# Reading a nanobody interface on a SpoU-type methyltransferase, one mutant at a time

Target, a tRNA/rRNA methyltransferase SpoU type domain-containing protein from Unclassified Bacteria (possibly one domain of it): MKLSFVLVSPARAANVGAAARAIKTQGFSELIVVNSQAHREEEAAWVACGAEDILANIREVASLEELREEFELMVATTARERGSPRHYLSPAELGEQLSHQQEQVKRTAIVFGCEASGLSNADLSICDLLSYVPGGLRPFQRKVQREPTALYL

Starting binder, a nanobody of 121 residues, numbered sequentially along the chain: QVQLVETGGGSVQAGDSLTLSCAASERIDSFDLMGWYRQVPGKEREPVAALDVASGITNYADSVEGRFTISRDNAKNTMYLRMSSLKPEDTAVYYCAAARIDFGFRAYIYWGQGTQVTVSS

All structures and binding effects here are computed, not measured, so read every outcome as a model's prediction.

## The site

The target offers a mixed surface. One helix carries W46 and V47, with acidic E42 and E43 nearby and C49 and G50 just after. Another stretch has small A14, A18 and A19 beside basic R12 and R21. Greasy L7 and F112 lie in strands, and the loop from G135 to R138 completes the site.

In the starting binder, CDR1, CDR2 and the framework mostly cover the W46 side. CDR3 reaches the alanines, F112 and the 135–138 loop. The starting binder is the first incumbent.

## CDR1 and the tip of CDR3

The first mutant is G35->E. G35, in CDR1, has only slight contact with target W46. The model predicts a large loss of binding, and the incumbent stays. E35 has no reliably modelled contacts. A likely reason is that this spot has little room for a side chain, let alone a charged one.

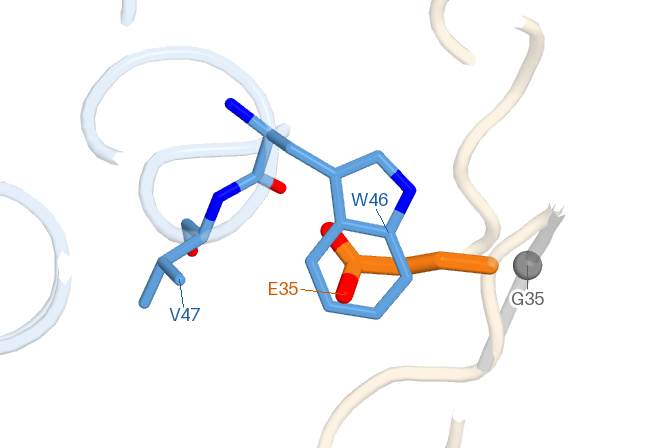
G35->E laid onto the earlier pose, near target W46 and V47, with the old side chain gray, the new one orange and target residues blue. Throughout, dashed lines are the polar contacts of just the one model drawn; only those that persist from model to model count as bonds in the text.

Next comes D52->Q + I57->P + F103->Y. In the incumbent, D52 forms a salt bridge with target R21, I57 rests against G50, and F103 makes a backbone-to-backbone H-bond with G136 while touching G136 and P139. This mutant is less likely to bind, by the model, and is not kept. Q52 still contacts R21 and C49, and its side chain H-bonds to the backbone of C49, but a neutral residue cannot keep the salt bridge. P57 and Y103 make only faint contacts. The three effects cannot be separated.

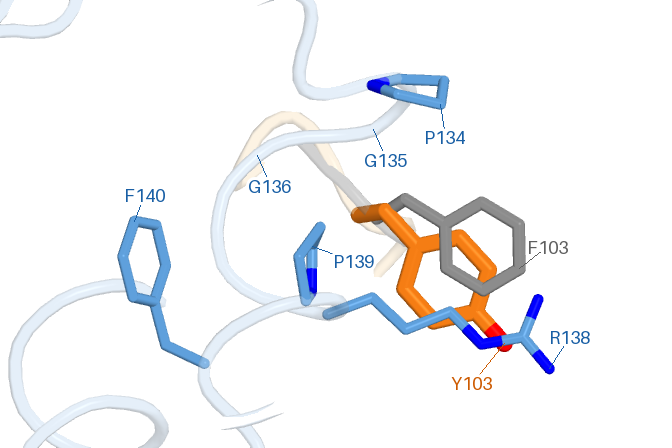
F103->Y beside target residues P134, G135, G136, R138, P139 and F140.

G104->S adds a small polar side chain in CDR3, where G104 lightly meets target G135 and G136. Predicted binding is essentially unchanged, and the incumbent remains. S104 has equally light contact with F112 and V133, so swapping one weak set of contacts for another may simply matter little.

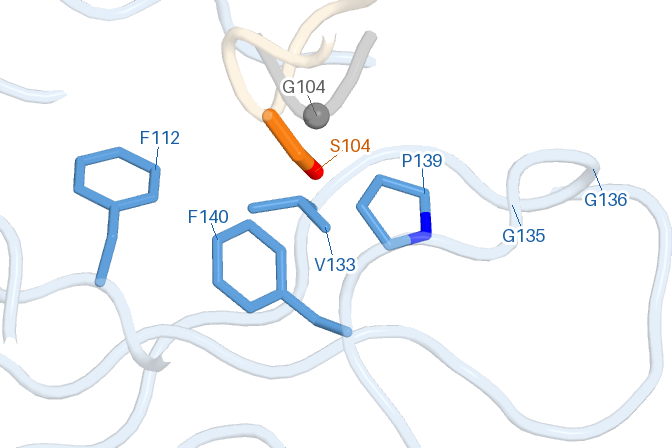
G104->S near target residues F112, V133, G135, G136, P139 and F140.

The following mutant combines L33->R + F103->N + A107->M. L33 sits against target R21 and V47. F103 has the G136 and P139 contacts described above, and A107 touches A14 while its backbone H-bonds to R12 and N15. Predicted binding is much weaker, so nothing carries forward. The new contacts are not modelled reliably. R33 would bring positive charge towards R21, which may contribute, but the replacements were not tested apart.

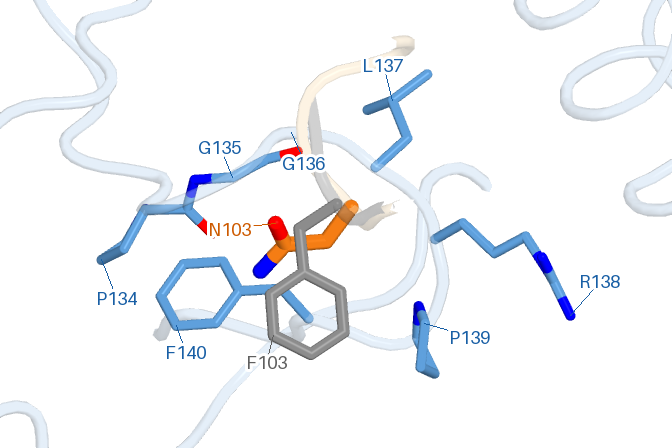
F103->N laid onto the earlier pose, with target residues P134 to P139 and F140.

N59->T + D102->F + F103->G changes CDR2 and CDR3 together. N59 H-bonds to target E52, D102 lightly touches G135, and F103 still holds G136 and P139. The modelled interface improves plainly, and this mutant becomes the incumbent with all three replacements. T59 now touches C49, G103 makes a backbone-to-backbone H-bond with L137, and F102 has no steady target contact. L33 gives up R21 and gains C49. Glycine keeps a backbone link without a bulky side chain, which may help, but the gain belongs to the set.

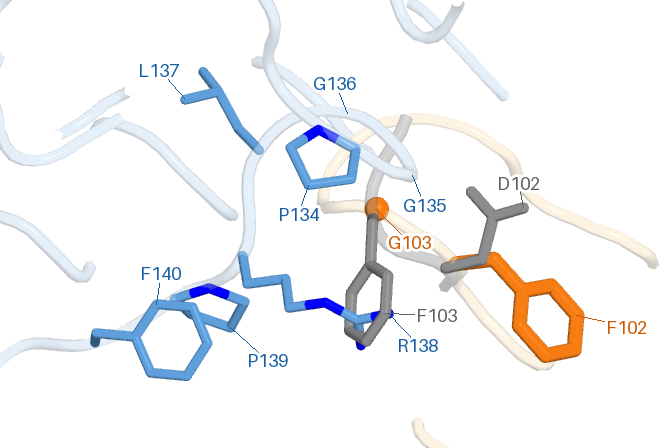
F103->G and D102->F near target residues P134 to P139 and F140.

## The W46 and C49 side

A50->M tests a position in CDR2 where a small alanine touches both target W46 and C49. The model predicts a large loss, and the incumbent is retained. M50 keeps C49 but not W46. Elsewhere P47 loses its contact with W46, and the backbone of A49 loses its H-bond to the same residue. The longer side chain probably disturbs a snug arrangement around W46.

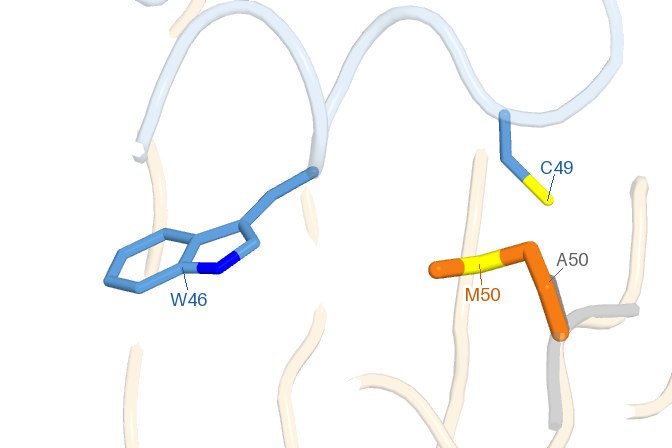
A50->M near target W46 and C49, with the old binder laid onto the new pose.

L33->F + D52->S + T59->Q spans CDR1 and CDR2. L33 now contacts target V47 and C49, D52 holds its salt bridge with R21, and T59 touches C49. Predicted binding is sharply reduced, and the mutant is dropped. No dependable contacts emerge for the new residues. Serine has no charge with which to replace the salt bridge, a plausible part of the loss, though the other two replacements may share it.

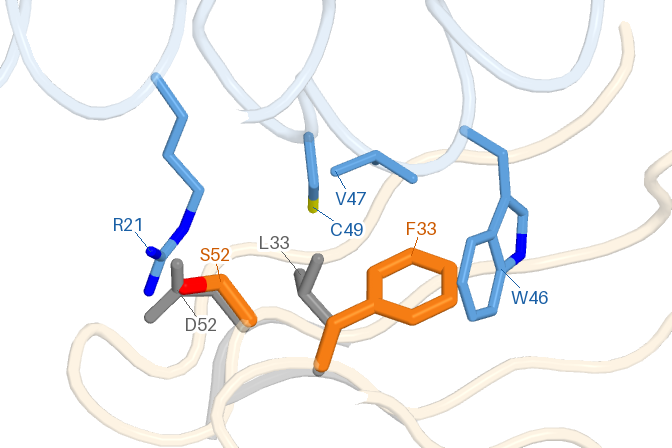
L33->F and D52->S laid onto the earlier pose, near target residues R21, W46, V47 and C49.

A50->L returns to the alanine between W46 and C49, this time with a branched greasy side chain. By the model, this mutant is far less likely to bind, and the incumbent holds. L50 has no trustworthy modelled contacts. Since leucine is hydrophobic, size rather than polarity is the likelier problem.

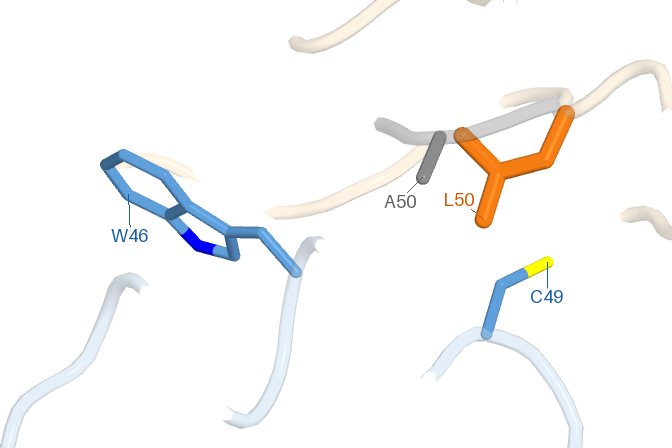
A50->L near target W46 and C49.

G35->A is the smallest possible step up from glycine at the CDR1 position that grazes W46. Even so, the modelled interface deteriorates badly, and the mutant is set aside. A35 has no reliable pose to inspect, so the contacts themselves do not explain the result. It fits the idea that any added side chain is poorly tolerated here.

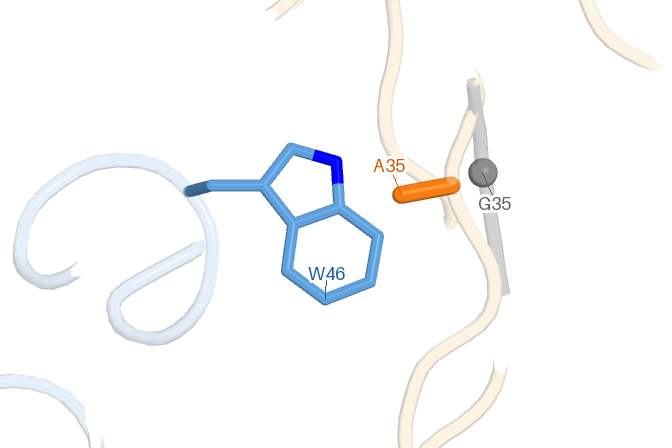
G35->A laid onto the earlier pose, near target W46.

In D32->Y + L33->I + A50->M, D32 lies loosely near target R21, L33 touches V47 and C49, and A50 touches W46 and C49. A large predicted loss follows, with no change of incumbent. The new contacts cannot be read with confidence. A50->M alone already costs a great deal, so extra size at 50 may account for much of this, while the effects of Y32 and I33 remain unknown.

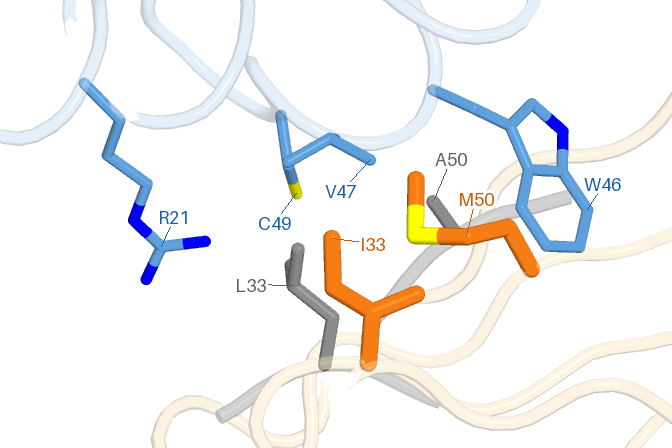
L33->I and A50->M near target residues R21, W46, V47 and C49.

## CDR3 against the alanines and F112

R106->D reverses a charge in CDR3, where R106 has only loose contact with target N15 and E115. Predicted binding is about the same, and the incumbent stays in place. D106 gains a salt bridge with R12, as opposite charges allow, and I109 adds a contact with W46. Why these additions bring no predicted gain is not clear from the contacts.

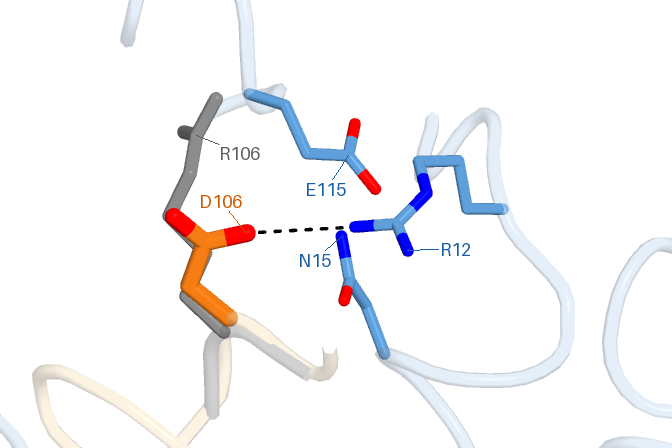
R106->D near target residues R12, N15 and E115.

F105->L trims an aromatic side chain that touches target L7, A18, A19, A22, F112 and L137. A large predicted gain makes this mutant the new incumbent. L105 touches fewer residues, namely F112, G136 and L137, while G104 gains a backbone-to-backbone H-bond with A19. A smaller side chain that is still greasy seems to suit this pocket and may let the neighbouring backbone settle.

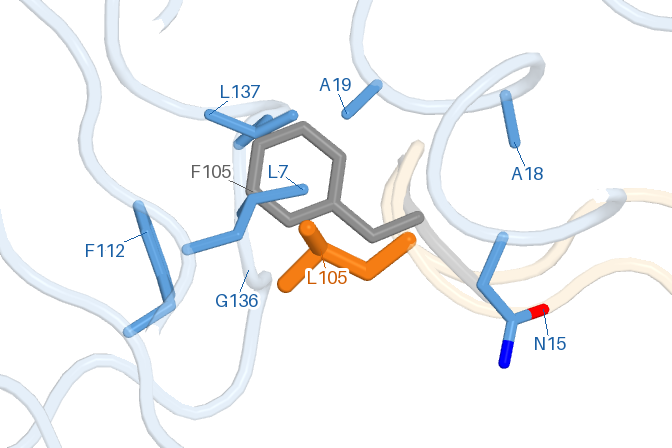
F105->L near target residues L7, N15, A18, A19, F112, G136 and L137.

G103->V + L105->Y + I109->G alters three CDR3 positions. G103 supplies the backbone H-bond with target L137, L105 covers F112, G136 and L137, and I109 rests on E43. Predicted binding is much weaker, and the incumbent is unchanged. None of the new contacts is modelled reliably. Tyrosine brings back an aromatic ring and adds a polar hydroxyl at 105, a possible cause, but the blame cannot be divided.

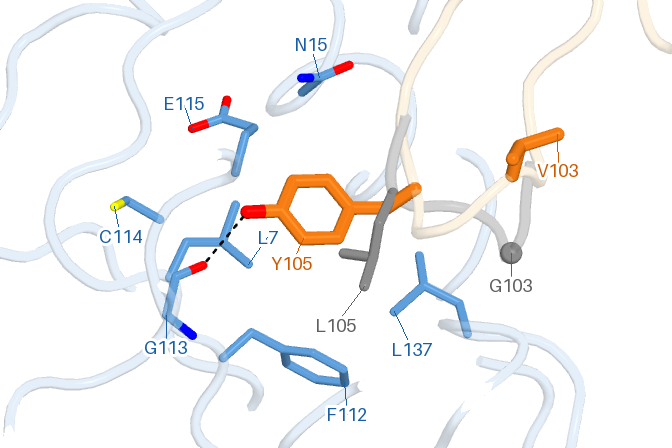
L105->Y and G103->V near target residues L7, N15, F112 to E115 and L137.

L33->P + A50->Q + G103->K touches all three loops. L33 now contacts target W46, V47 and C49, A50 meets W46 and C49, and G103 has its backbone H-bond with L137. The model gives a large loss, so none of these replacements is kept. Their contacts are unresolved. Q50 is both larger and more polar than alanine, which is a poor match for W46, but P33 and K103 may also do harm.

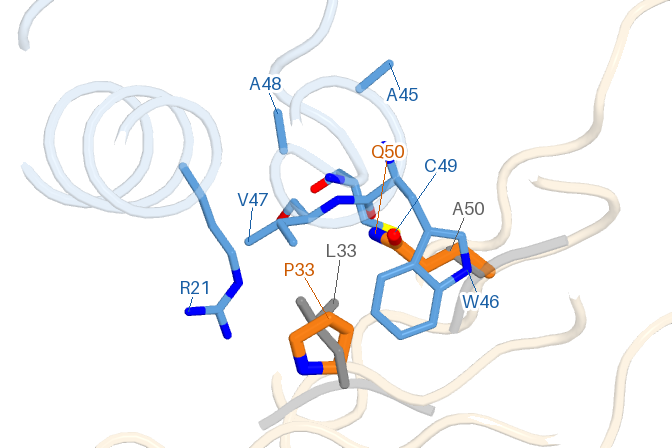
L33->P and A50->Q laid onto the earlier pose, near target residues R21 and A45 to C49.

T59->W + I101->W + L105->W places three large aromatics at once. T59 touches target C49, I101 touches A18 and R21, and L105 covers F112, G136 and L137. This mutant is far less likely to bind, by the model, and is rejected. Yet the tryptophans make many contacts: W59 with A45, W46 and C49, W101 with A18, R21 and V47, and W105 with L7, A19, F112 and L137. The backbone H-bonds from G103 to L137, G104 to A19 and A107 to R12 disappear. The added bulk probably costs more than its contacts return.

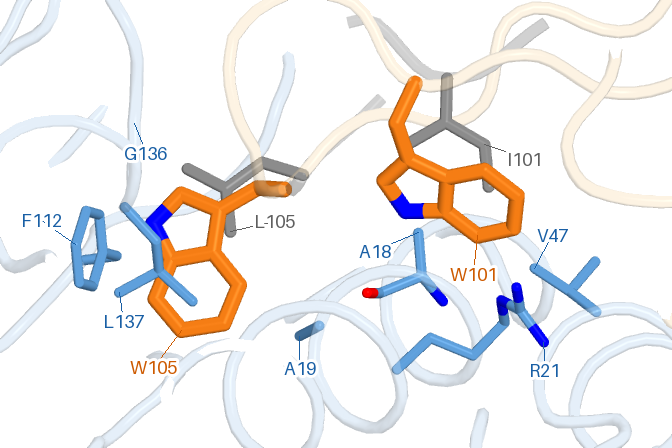
L105->W and I101->W near target residues A18, A19, R21, V47, F112, G136 and L137.

G35->L + I101->V + L105->S starts from the same I101 and L105 contacts, with G35 still grazing W46. Predicted binding falls sharply, and the incumbent survives. S105 has only light contact with N15, A18, A19 and L137. V101 keeps A18 but loses R21, though its backbone H-bonds to R138. L35 lightly meets W46 and C49, while A49 and A50 lose their links to W46. Small, polar serine is a poor replacement for leucine against greasy F112, but the loss is shared among three changes.

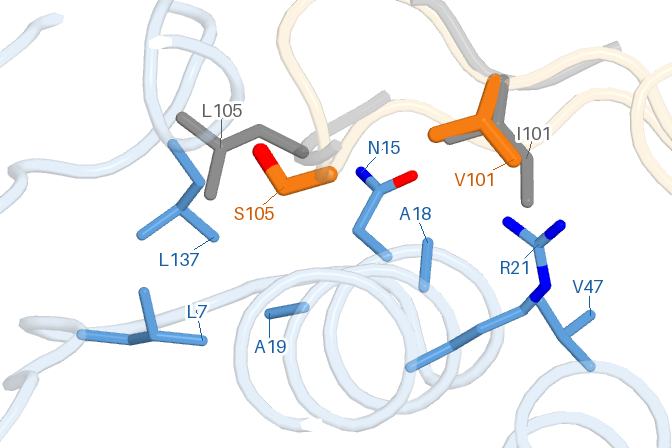
L105->S and I101->V near target residues L7, N15, A18, A19, R21, V47 and L137.

L105->A isolates side chain size at the position facing F112, G136 and L137. A large loss is predicted, and the incumbent is kept. A105 touches A19 and L137 but no longer F112 or G136, and G104 loses its backbone H-bond with A19. Alanine is hydrophobic but apparently too small to fill the space.

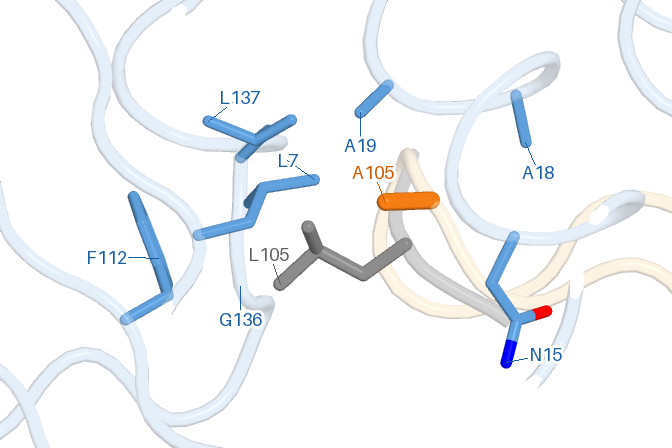
L105->A near target residues L7, N15, A18, A19, F112, G136 and L137.

The overall best is therefore the F105->L mutant, which also carries N59->T, D102->F and F103->G. Its predicted binding is much stronger than that of the starting binder.

Final binder: QVQLVETGGGSVQAGDSLTLSCAASERIDSFDLMGWYRQVPGKEREPVAALDVASGITTYADSVEGRFTISRDNAKNTMYLRMSSLKPEDTAVYYCAAARIFGGLRAYIYWGQGTQVTVSS

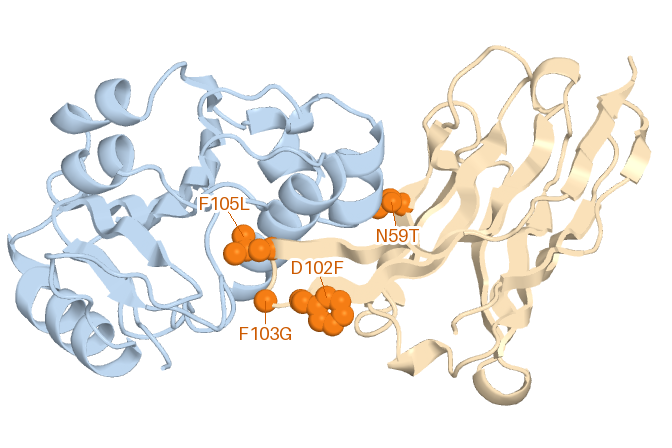
The whole final complex, with the target pale blue, the binder pale orange and the side chains that differ from the start as orange spheres.

## What this target wants from a binder

The predictions favor a medium-sized, greasy side chain at 105, facing F112, G136 and L137. Leucine beats phenylalanine, and alanine falls well short, both in single replacements. Tyrosine, tryptophan and serine also appear in losing mutants, but always with other changes.

Around W46, the predictions favor compactness: glycine at 35 and alanine at 50. Single replacements by glutamate or alanine at 35, and by methionine or leucine at 50, all cost a great deal. Leucine at 33 complements this greasy patch, and every mutant that changes it loses, though never on its own.

Keeping acidic D52 opposite R21 looks sensible, since both mutants that remove it lose, again in company. Glycine at 103 belongs to a winning set and offers its backbone to L137, but its separate value is untested. Positions 104 and 106 seem tolerant of the single changes tried. What to avoid is bulk near W46, and contact gained at the expense of the CDR3 backbone H-bonds.